The starting design was an antibody Fv set against a DUF6894 domain-containing protein from Mesorhizobium. All structures and binding outcomes here were computed, and none was checked by experiment.

Target sequence: MARFFFDLTDDGEVFPDPEGTEIASREAAEDEAARALLEMAKDRMPDGTFREVAIHVRDHTSKLLFTVKVTVDLVREPPDR

Starting design: VH: QVQLQESGPGLVKPSETLSLTCTVSGFSMSTAVIHWVRQAPGKGLEWLGVIDSEGLTDYNTPFTSRLTISVDTSKNQFSLKLSSVTAADTAVYYCARLGERVLDHWGQGTLVTVSS VL: EIVLTQSPDFQSVTPKEKVTITCRASQSVLVNLHWYQQKPDQSPKLLIKHATTLQSGIPSRFSGSGSGTDFTLTINSLEAEDAATYYCQQNYNFPDTFGQGTKLEIK

Co-folded model of the target and the binder:
């Protein structure tokens, strides 16, 4: 068991995780980060044509271990001429 | 009250090992995370490394071959050893606690001079 | 490693004036940027944590702003006791690094 901190960024706005979560291993923390990111991303529809949501995962010494991210990019085709 | 205090010999001969102790109180040793930082006279702050309560360490790259950081939780003590010292290792040495994911409390520092 | 560059290196300032110190990171550190004050012969003292949060017990004339690569420490209405060296520090990515420092002196 180790404590991991899951800091969220949503299009540049940062939401730090002050408490952290006890998780069995780094591999389990990777899976949890990916699962949580996908859940949050589906609830965070883009305001315009682009949105990026990421989770930055740190250990108890505040060392950055990995980042998971989802990017939604709405690309409009130009009308026919 | 969170307190940290460094102690050590003050004077170390070149090529020998610098050995310091950081004695702590006012917070739980079971979750303690301590950083070591030094400051050469008239210079800026240099990060050395970190240790947790179980003895897991990370060392700044220039020091990996010479630096050993350790913990004795029964004595509320963290220790730093720096081997093969030169005049470039003359500095004030600080220990600091990681709290709220930042170095929120620092010891008073102890000057170590490397001189023949 | 992430380099933090402070500006200016040195500033002579008049009491009651507004002082601005900048810290620029060589790559984004998000909000993992902290400010410390160090008076002569003293240890560093935490002023601002996580770019903008004032540490408990620090006077409200101190404030921090910025995110990513560009950060600012502001002292509104400088007091004589604020003569010190100021350091920014990042702990976004290994190894932790400090800026080179900004020394403030009173005119």
């Amino acid at each position: 068991m180790a404590r991991f901190f899951f800091d969220l960024t949503d299009d540049g706005e940062v939401f730090p995780d002050p408490e952290g979560t006890e998780i069995a291993s780094r591999e389990a923390a990777e899976d949890e980060a990916a699962r949580a990111l996908l859940e949050m991303a589906k609830d965070r529809m883009p305001d315009g044509t682009f949105r990026e949501v990421a989770i930055h995962v740190r250990d108890h010494t505040s060392k950055l271990l990995f980042t998971v991210k989802v990017t939604v990019d709405l690309v409009r085709e130009p009308p026919d001429r | 009250q969170v307190q940290l205090q460094e102690s050590g010999p003050g004077l170390v001969k070149p090529s020998e090992t610098l050995s310091l102790t950081c004695t702590v109180s006012g917070f739980s040793m079971s979750t303690a995370v301590i950083h070591w930082v030094r400051q050469a006279p008239g210079k800026g702050l240099e990060w050395l490394g970190v240790i947790d309560s179980e003895g897991l360490t990370d060392y700044n790259t220039p020091f990996t071959s010479r630096l050993t950081i350790s913990v004795d939780t029964s004595k509320n003590q963290f220790s730093l050893k720096l081997s093969s010292v030169t005049a470039a290792d003359t500095a004030v040495y600080y220990c600091a606690r990681l709290g709220e994911r930042v170095l929120d409390h620092w010891g008073q520092g102890t000057l170590v001079t490397v001189s023949s | 490693e992430i380099v933090l560059t402070q500006s200016p290196d040195f500033q002579s300032v008049t009491p009651k004036e507004k002082v601005t110190i900048t810290c620029r990171a060589s790559q984004s550190v998000l909000v993992n940027l902290h400010w410390y004050q160090q008076k002569p012969d003293q240890s560093p003292k935490l002023l601002i944590k996580h770019a903008t949060t004032l540490q408990s017990g620090i006077p409200s004339r101190f404030s921090g702003s910025g995110s990513g690569t560009d950060f600012t420490l502001t002292i509104n209405s400088l007091e004589a006791e604020d003569a010190a060296t100021y350091y920014c520090q990042q702990n976004y990515n290994f190894p932790d690094t400090f800026g080179q420092g900004t020394k403030l002196e009173i005119k």

Residues are numbered sequentially along each chain, not by an antibody scheme. The heavy chain gripped a target loop, with heavy V33 and L98 against target T61, heavy D52 hydrogen-bonded to target H60, and heavy D58 in a salt bridge with target K63. Heavy R101 reached target F5, D7 and D17. Along the target's strands, light L30 rested on target T9 and H56 and light V31 on target V14, while the backbones of light N91 and Y92 hydrogen-bonded to target R58.

## Heavy V33S

Computed binding went down with heavy V33S, in CDR-H1. Valine had leaned on target T61, and the smaller, polar serine probably covered that threonine less well. The mutant could not be placed reliably on the target, and valine stayed.

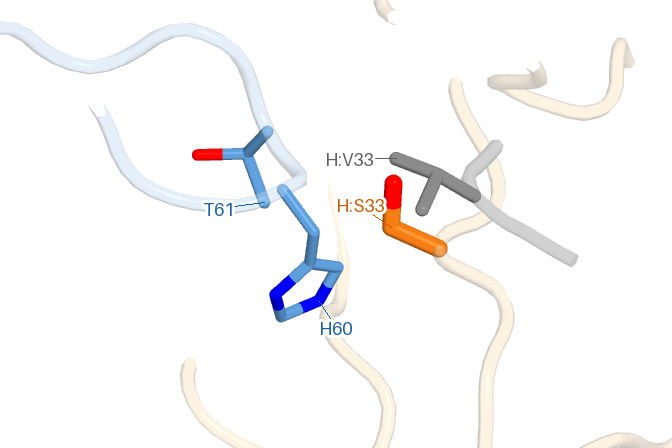
Heavy V33S is shown near target H60 and T61, with the old side chain gray, the new one orange and target residues blue. Each close-up shows one of several predicted models, with close polar atoms joined by dashes; some don't hold up in repeat predictions, and the text doesn't count them.

## Heavy L56K and light V31I

Together, heavy L56K and light V31I were predicted to stabilize the complex. In CDR-H2, the leucine had made no lasting contact, whereas lysine grazed target D59. In CDR-L1, isoleucine kept valine's contact with target V14 and extended to target P16. Either added nonpolar contact or a positive charge near an aspartate could have helped, but neither swap was tried alone. Both entered the working design.

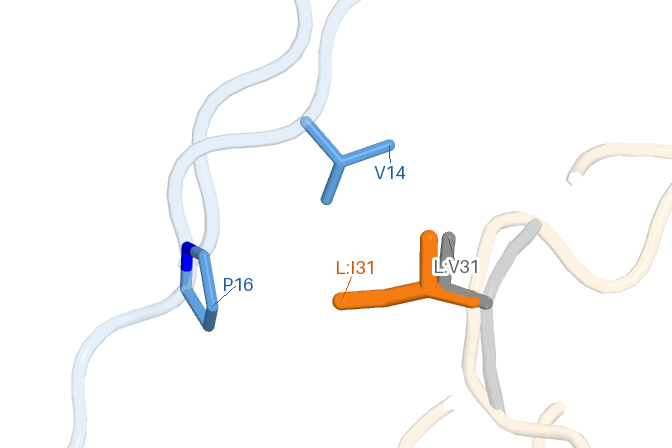
Light V31I is shown with target V14 and P16.

## Light L30G and I31A

Pairing light L30G with light I31A sent computed binding sharply down. In the working design, these CDR-L1 neighbors covered target T9, V14, P16 and H56. Glycine and alanine presumably left much of that surface bare, although the mutant had no dependable pose to confirm it. The pair was dropped.

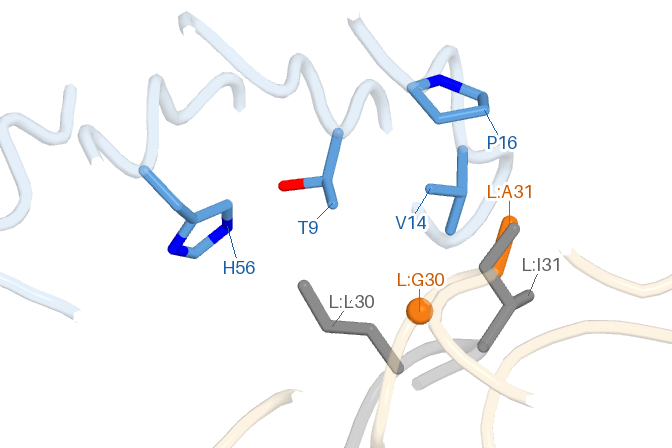
Light L30G and I31A are shown with target T9, V14, P16 and H56.

## Light I31A and N32S

The mutant carrying light I31A and N32S was predicted to form a less stable complex. Alanine still met target V14 but fell short of target P16. Serine, like the asparagine before it, only brushed target R58, against which light Y92 now settled. The lost proline contact was a plausible cause, though the swaps were not separated. Neither was kept.

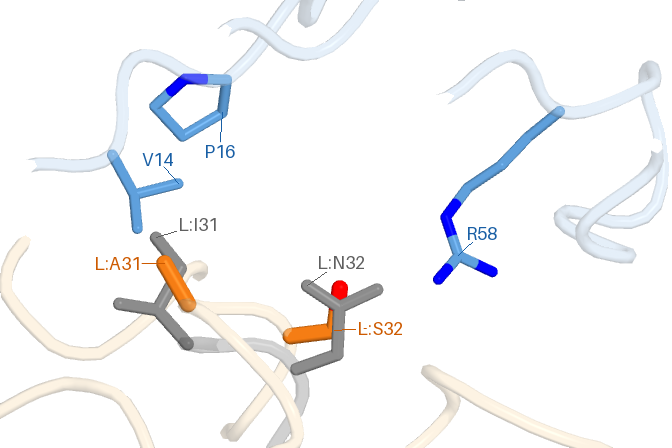
Light I31A and N32S appear beside target V14, P16 and R58.

## Light N32E

Light N32E left computed binding about the same. Asparagine had skimmed target R58, while glutamate brought a negative charge near target D7. Light Y92 gained a hydrogen bond to target H56 and packing against target R58, which may have offset the repulsion. The working design retained asparagine.

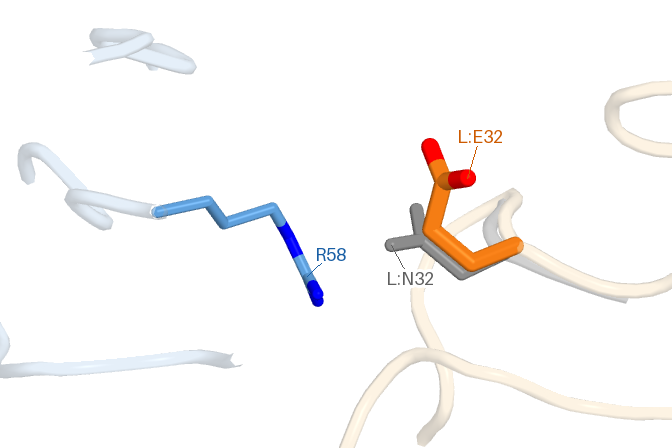
Light N32E is shown with target R58.

## Light L30R

Light L30R was predicted to destabilize the complex severely. Leucine had lain across target T9, V14 and H56, and no trustworthy arrangement emerged with arginine. A long, charged side chain probably suited this strand surface less than a branched, nonpolar one. Leucine remained.

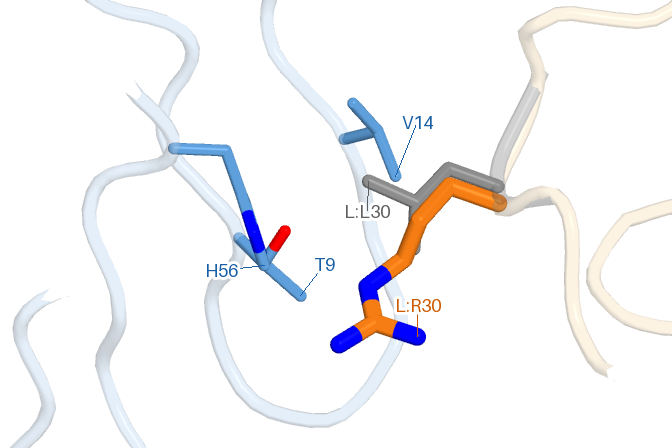
Light L30R is drawn with target T9, V14 and H56.

## Light F94R

With light F94R, in CDR-L3, computed binding went up greatly. Phenylalanine had found no consistent partner. Arginine hydrogen-bonded to the backbone and side chain of target T61 and lay against target K63. Its long stem and hydrogen-donating tip apparently let the light chain engage the loop already held by the heavy chain. The swap joined the working design.

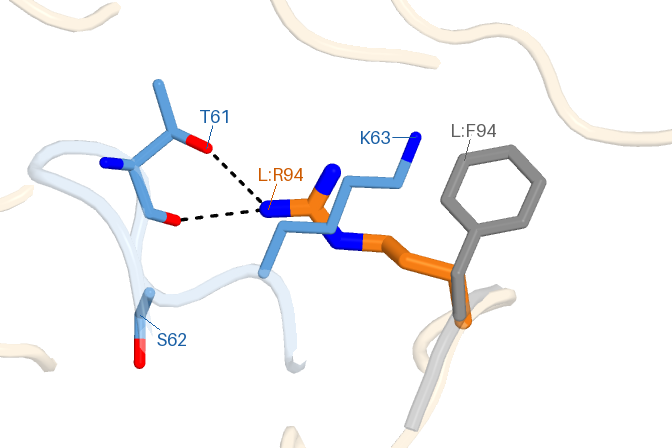
Light F94R is shown with target T61, S62 and K63.

## Heavy D58E

Predicted stability hardly moved with heavy D58E, in CDR-H2. Glutamate preserved the salt bridge to target K63 and added some packing against it, suggesting that an acid of either length could serve. Aspartate was retained.

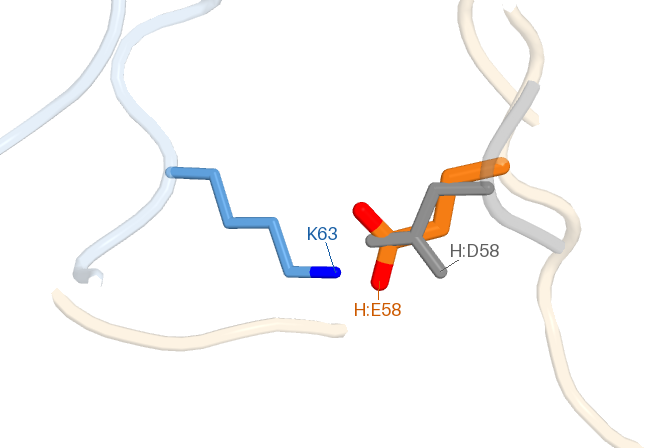
Heavy D58E appears beside target K63.

## Light R94Y

Computed binding dropped steeply with light R94Y. Like arginine, tyrosine hydrogen-bonded to the backbone and side chain of target T61 and rested on target K63, so the contacts did not explain the loss. The working design kept arginine.

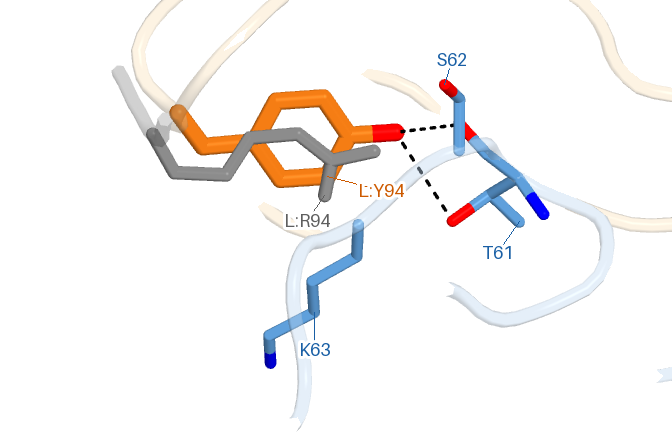
Light R94Y is drawn with target T61, S62 and K63.

## Heavy E54S and E100D

Combining heavy E54S and E100D made little difference to computed binding. The first swap removed a charge from CDR-H2, and the second shortened an acid in CDR-H3. Neither position engaged the target steadily before or after, which fitted the outcome. The pair was not adopted.

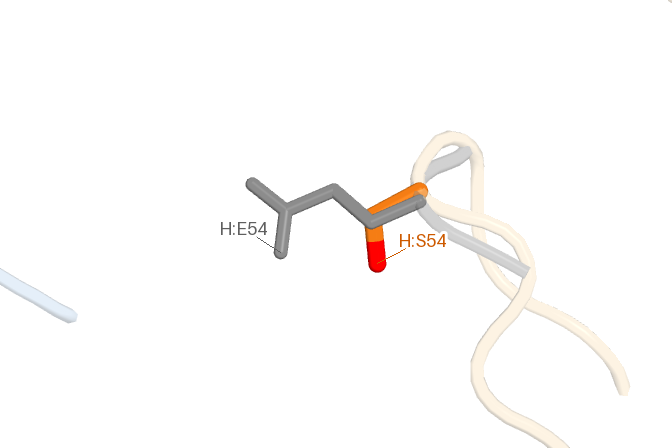
Heavy E54S from this pair is shown, with no target residue close enough to draw.

## Heavy E54S

On its own, heavy E54S also left predicted stability essentially unchanged. Neither glutamate nor serine held a persistent target contact. This suggested that the preceding pair had not concealed a gain cancelled by a loss. Glutamate stayed.

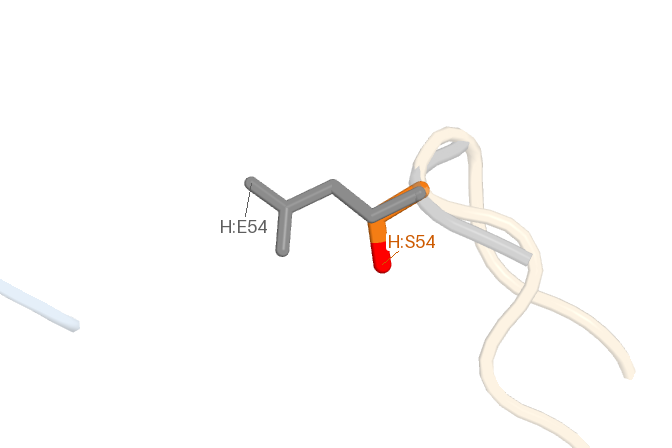
Heavy E54S is shown alone, with no target residue near enough to include.

## Heavy L98S

Heavy L98S, in CDR-H3, was predicted to destabilize the complex. Leucine had pressed against target T61, and serine lost that contact. Heavy R101 newly touched target S62, apparently without making up the difference. As with heavy V33, nonpolar bulk beside the threonine seemed to matter, and leucine was kept.

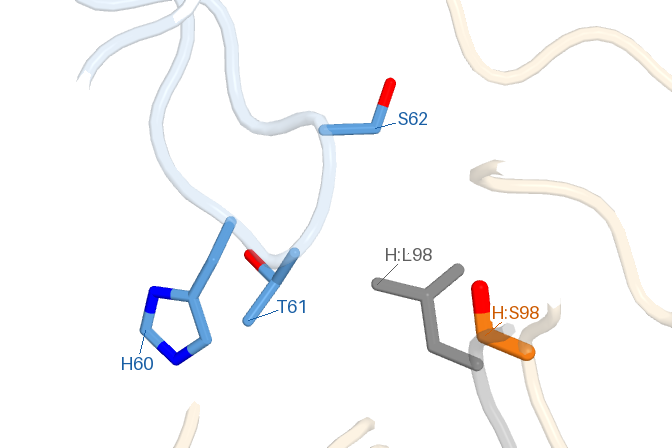
Heavy L98S is shown with target H60, T61 and S62.

## Light R94E

Light R94E lowered computed binding. Glutamate still lay against target K63 but lost the hydrogen bonds to target T61, as might be expected when a donor gives way to an acceptor. Light N91 also lost its backbone bond to target R58, while heavy D58 gained packing against target K63. The lost bonds may have contributed, yet tyrosine had kept them and fared worse, so they were not the whole explanation. Arginine remained.

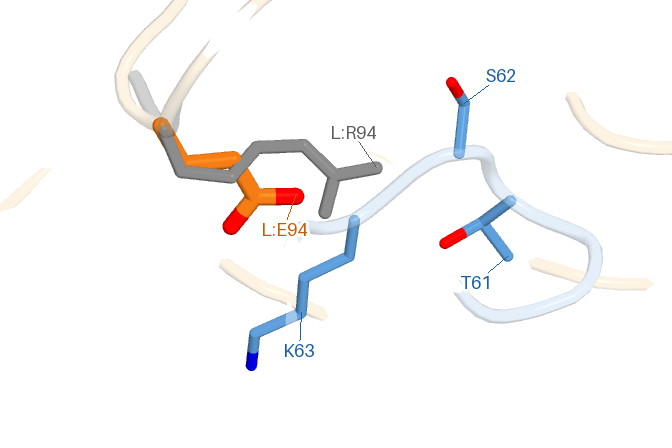
Light R94E appears with target T61, S62 and K63.

## Heavy R101Y

The complex was predicted to be less stable with heavy R101Y, in CDR-H3. Arginine had rested on target F5, formed a salt bridge with target D7 and hydrogen-bonded to the backbone of target D17, despite the nearby positive charge of target R58. Tyrosine offered only packing, against target F5 and S62. Losing the polar contacts seemingly outweighed both the relief from repulsion and a new hydrogen bond between light Y92 and target H56. The swap was discarded.

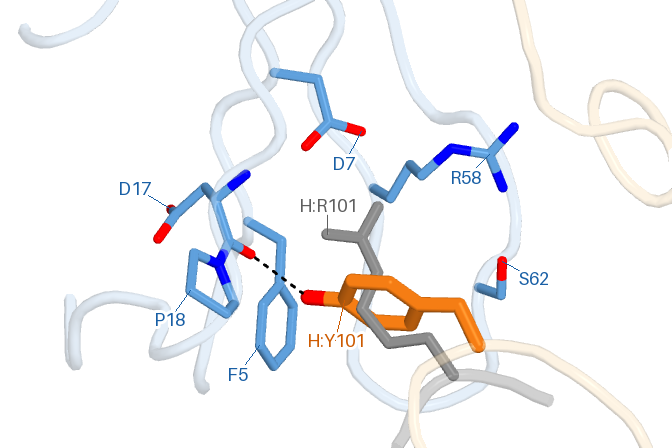
Heavy R101Y is shown among target F5, D7, D17, P18, R58 and S62.

## Heavy D58E and light R94K

Computed binding fell a long way when heavy D58E was combined with light R94K. Glutamate again held the salt bridge to target K63. Lysine kept arginine's contact with target K63 and its bond to the target T61 backbone, but missed the threonine's side chain. Since heavy D58E alone had been neutral, the lysine was the likely cause, implying that positive charge was not enough here. Neither swap was carried forward.

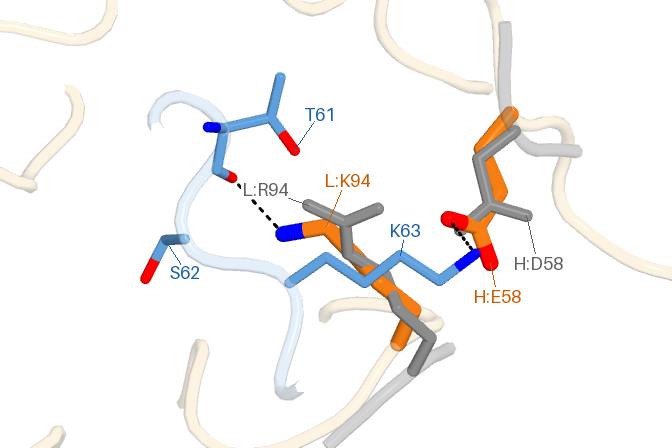
Heavy D58E and light R94K are drawn with target T61, S62 and K63.

## Heavy D58Y

Heavy D58Y was predicted to destabilize the complex greatly. Tyrosine lay against target K63 but could not replace aspartate's salt bridge. Given that glutamate had been tolerated, the negative charge appeared to be what counted. Aspartate stayed.

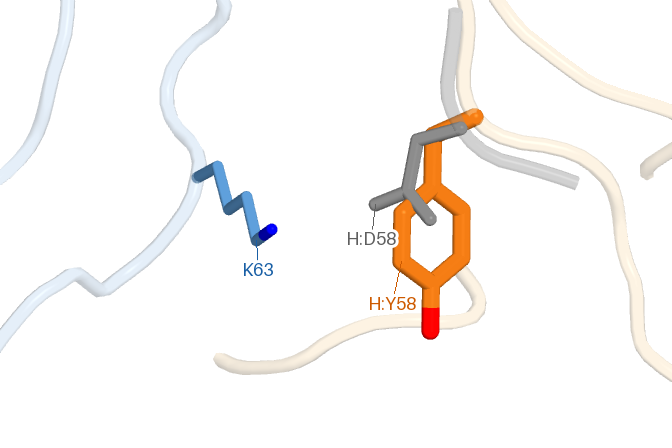
Heavy D58Y is shown beside target K63.

## The resulting design and what the target favors

The best design overall carried heavy L56K, light V31I and light F94R. Its computed binding was far above that of the start, and its interface was predicted with moderate confidence.

Final design: VH: QVQLQESGPGLVKPSETLSLTCTVSGFSMSTAVIHWVRQAPGKGLEWLGVIDSEGKTDYNTPFTSRLTISVDTSKNQFSLKLSSVTAADTAVYYCARLGERVLDHWGQGTLVTVSS VL: EIVLTQSPDFQSVTPKEKVTITCRASQSVLINLHWYQQKPDQSPKLLIKHATTLQSGIPSRFSGSGSGTDFTLTINSLEAEDAATYYCQQNYNRPDTFGQGTKLEIK

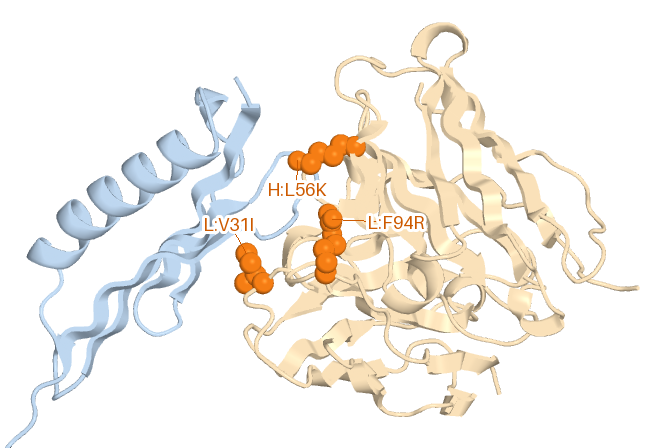
The whole final complex is shown with the target pale blue, the binder pale orange and the side chains that differ from the start as orange spheres.

The predictions favored a binder that surrounded the target loop from H60 to K63. That meant nonpolar side chains at heavy 33 and 98 against target T61, an acid at heavy 58 for target K63, and specifically arginine at light 94, where phenylalanine, tyrosine, glutamate and apparently lysine all fell short. On the strands, they favored leucine at light 30, probably isoleucine at light 31 to span target V14 and the adjoining P16, and arginine at heavy 101 to pair with target D7. Heavy D52 and the backbones of light N91 and Y92 supplied further hydrogen bonds, though those positions were never varied. Heavy 54 and 100 seemed to matter little.

By these predictions, the swaps to avoid were those that shrank the nonpolar contacts, put arginine at light 30, removed the salt bridge to target D7 or K63, or replaced the arginine at light 94.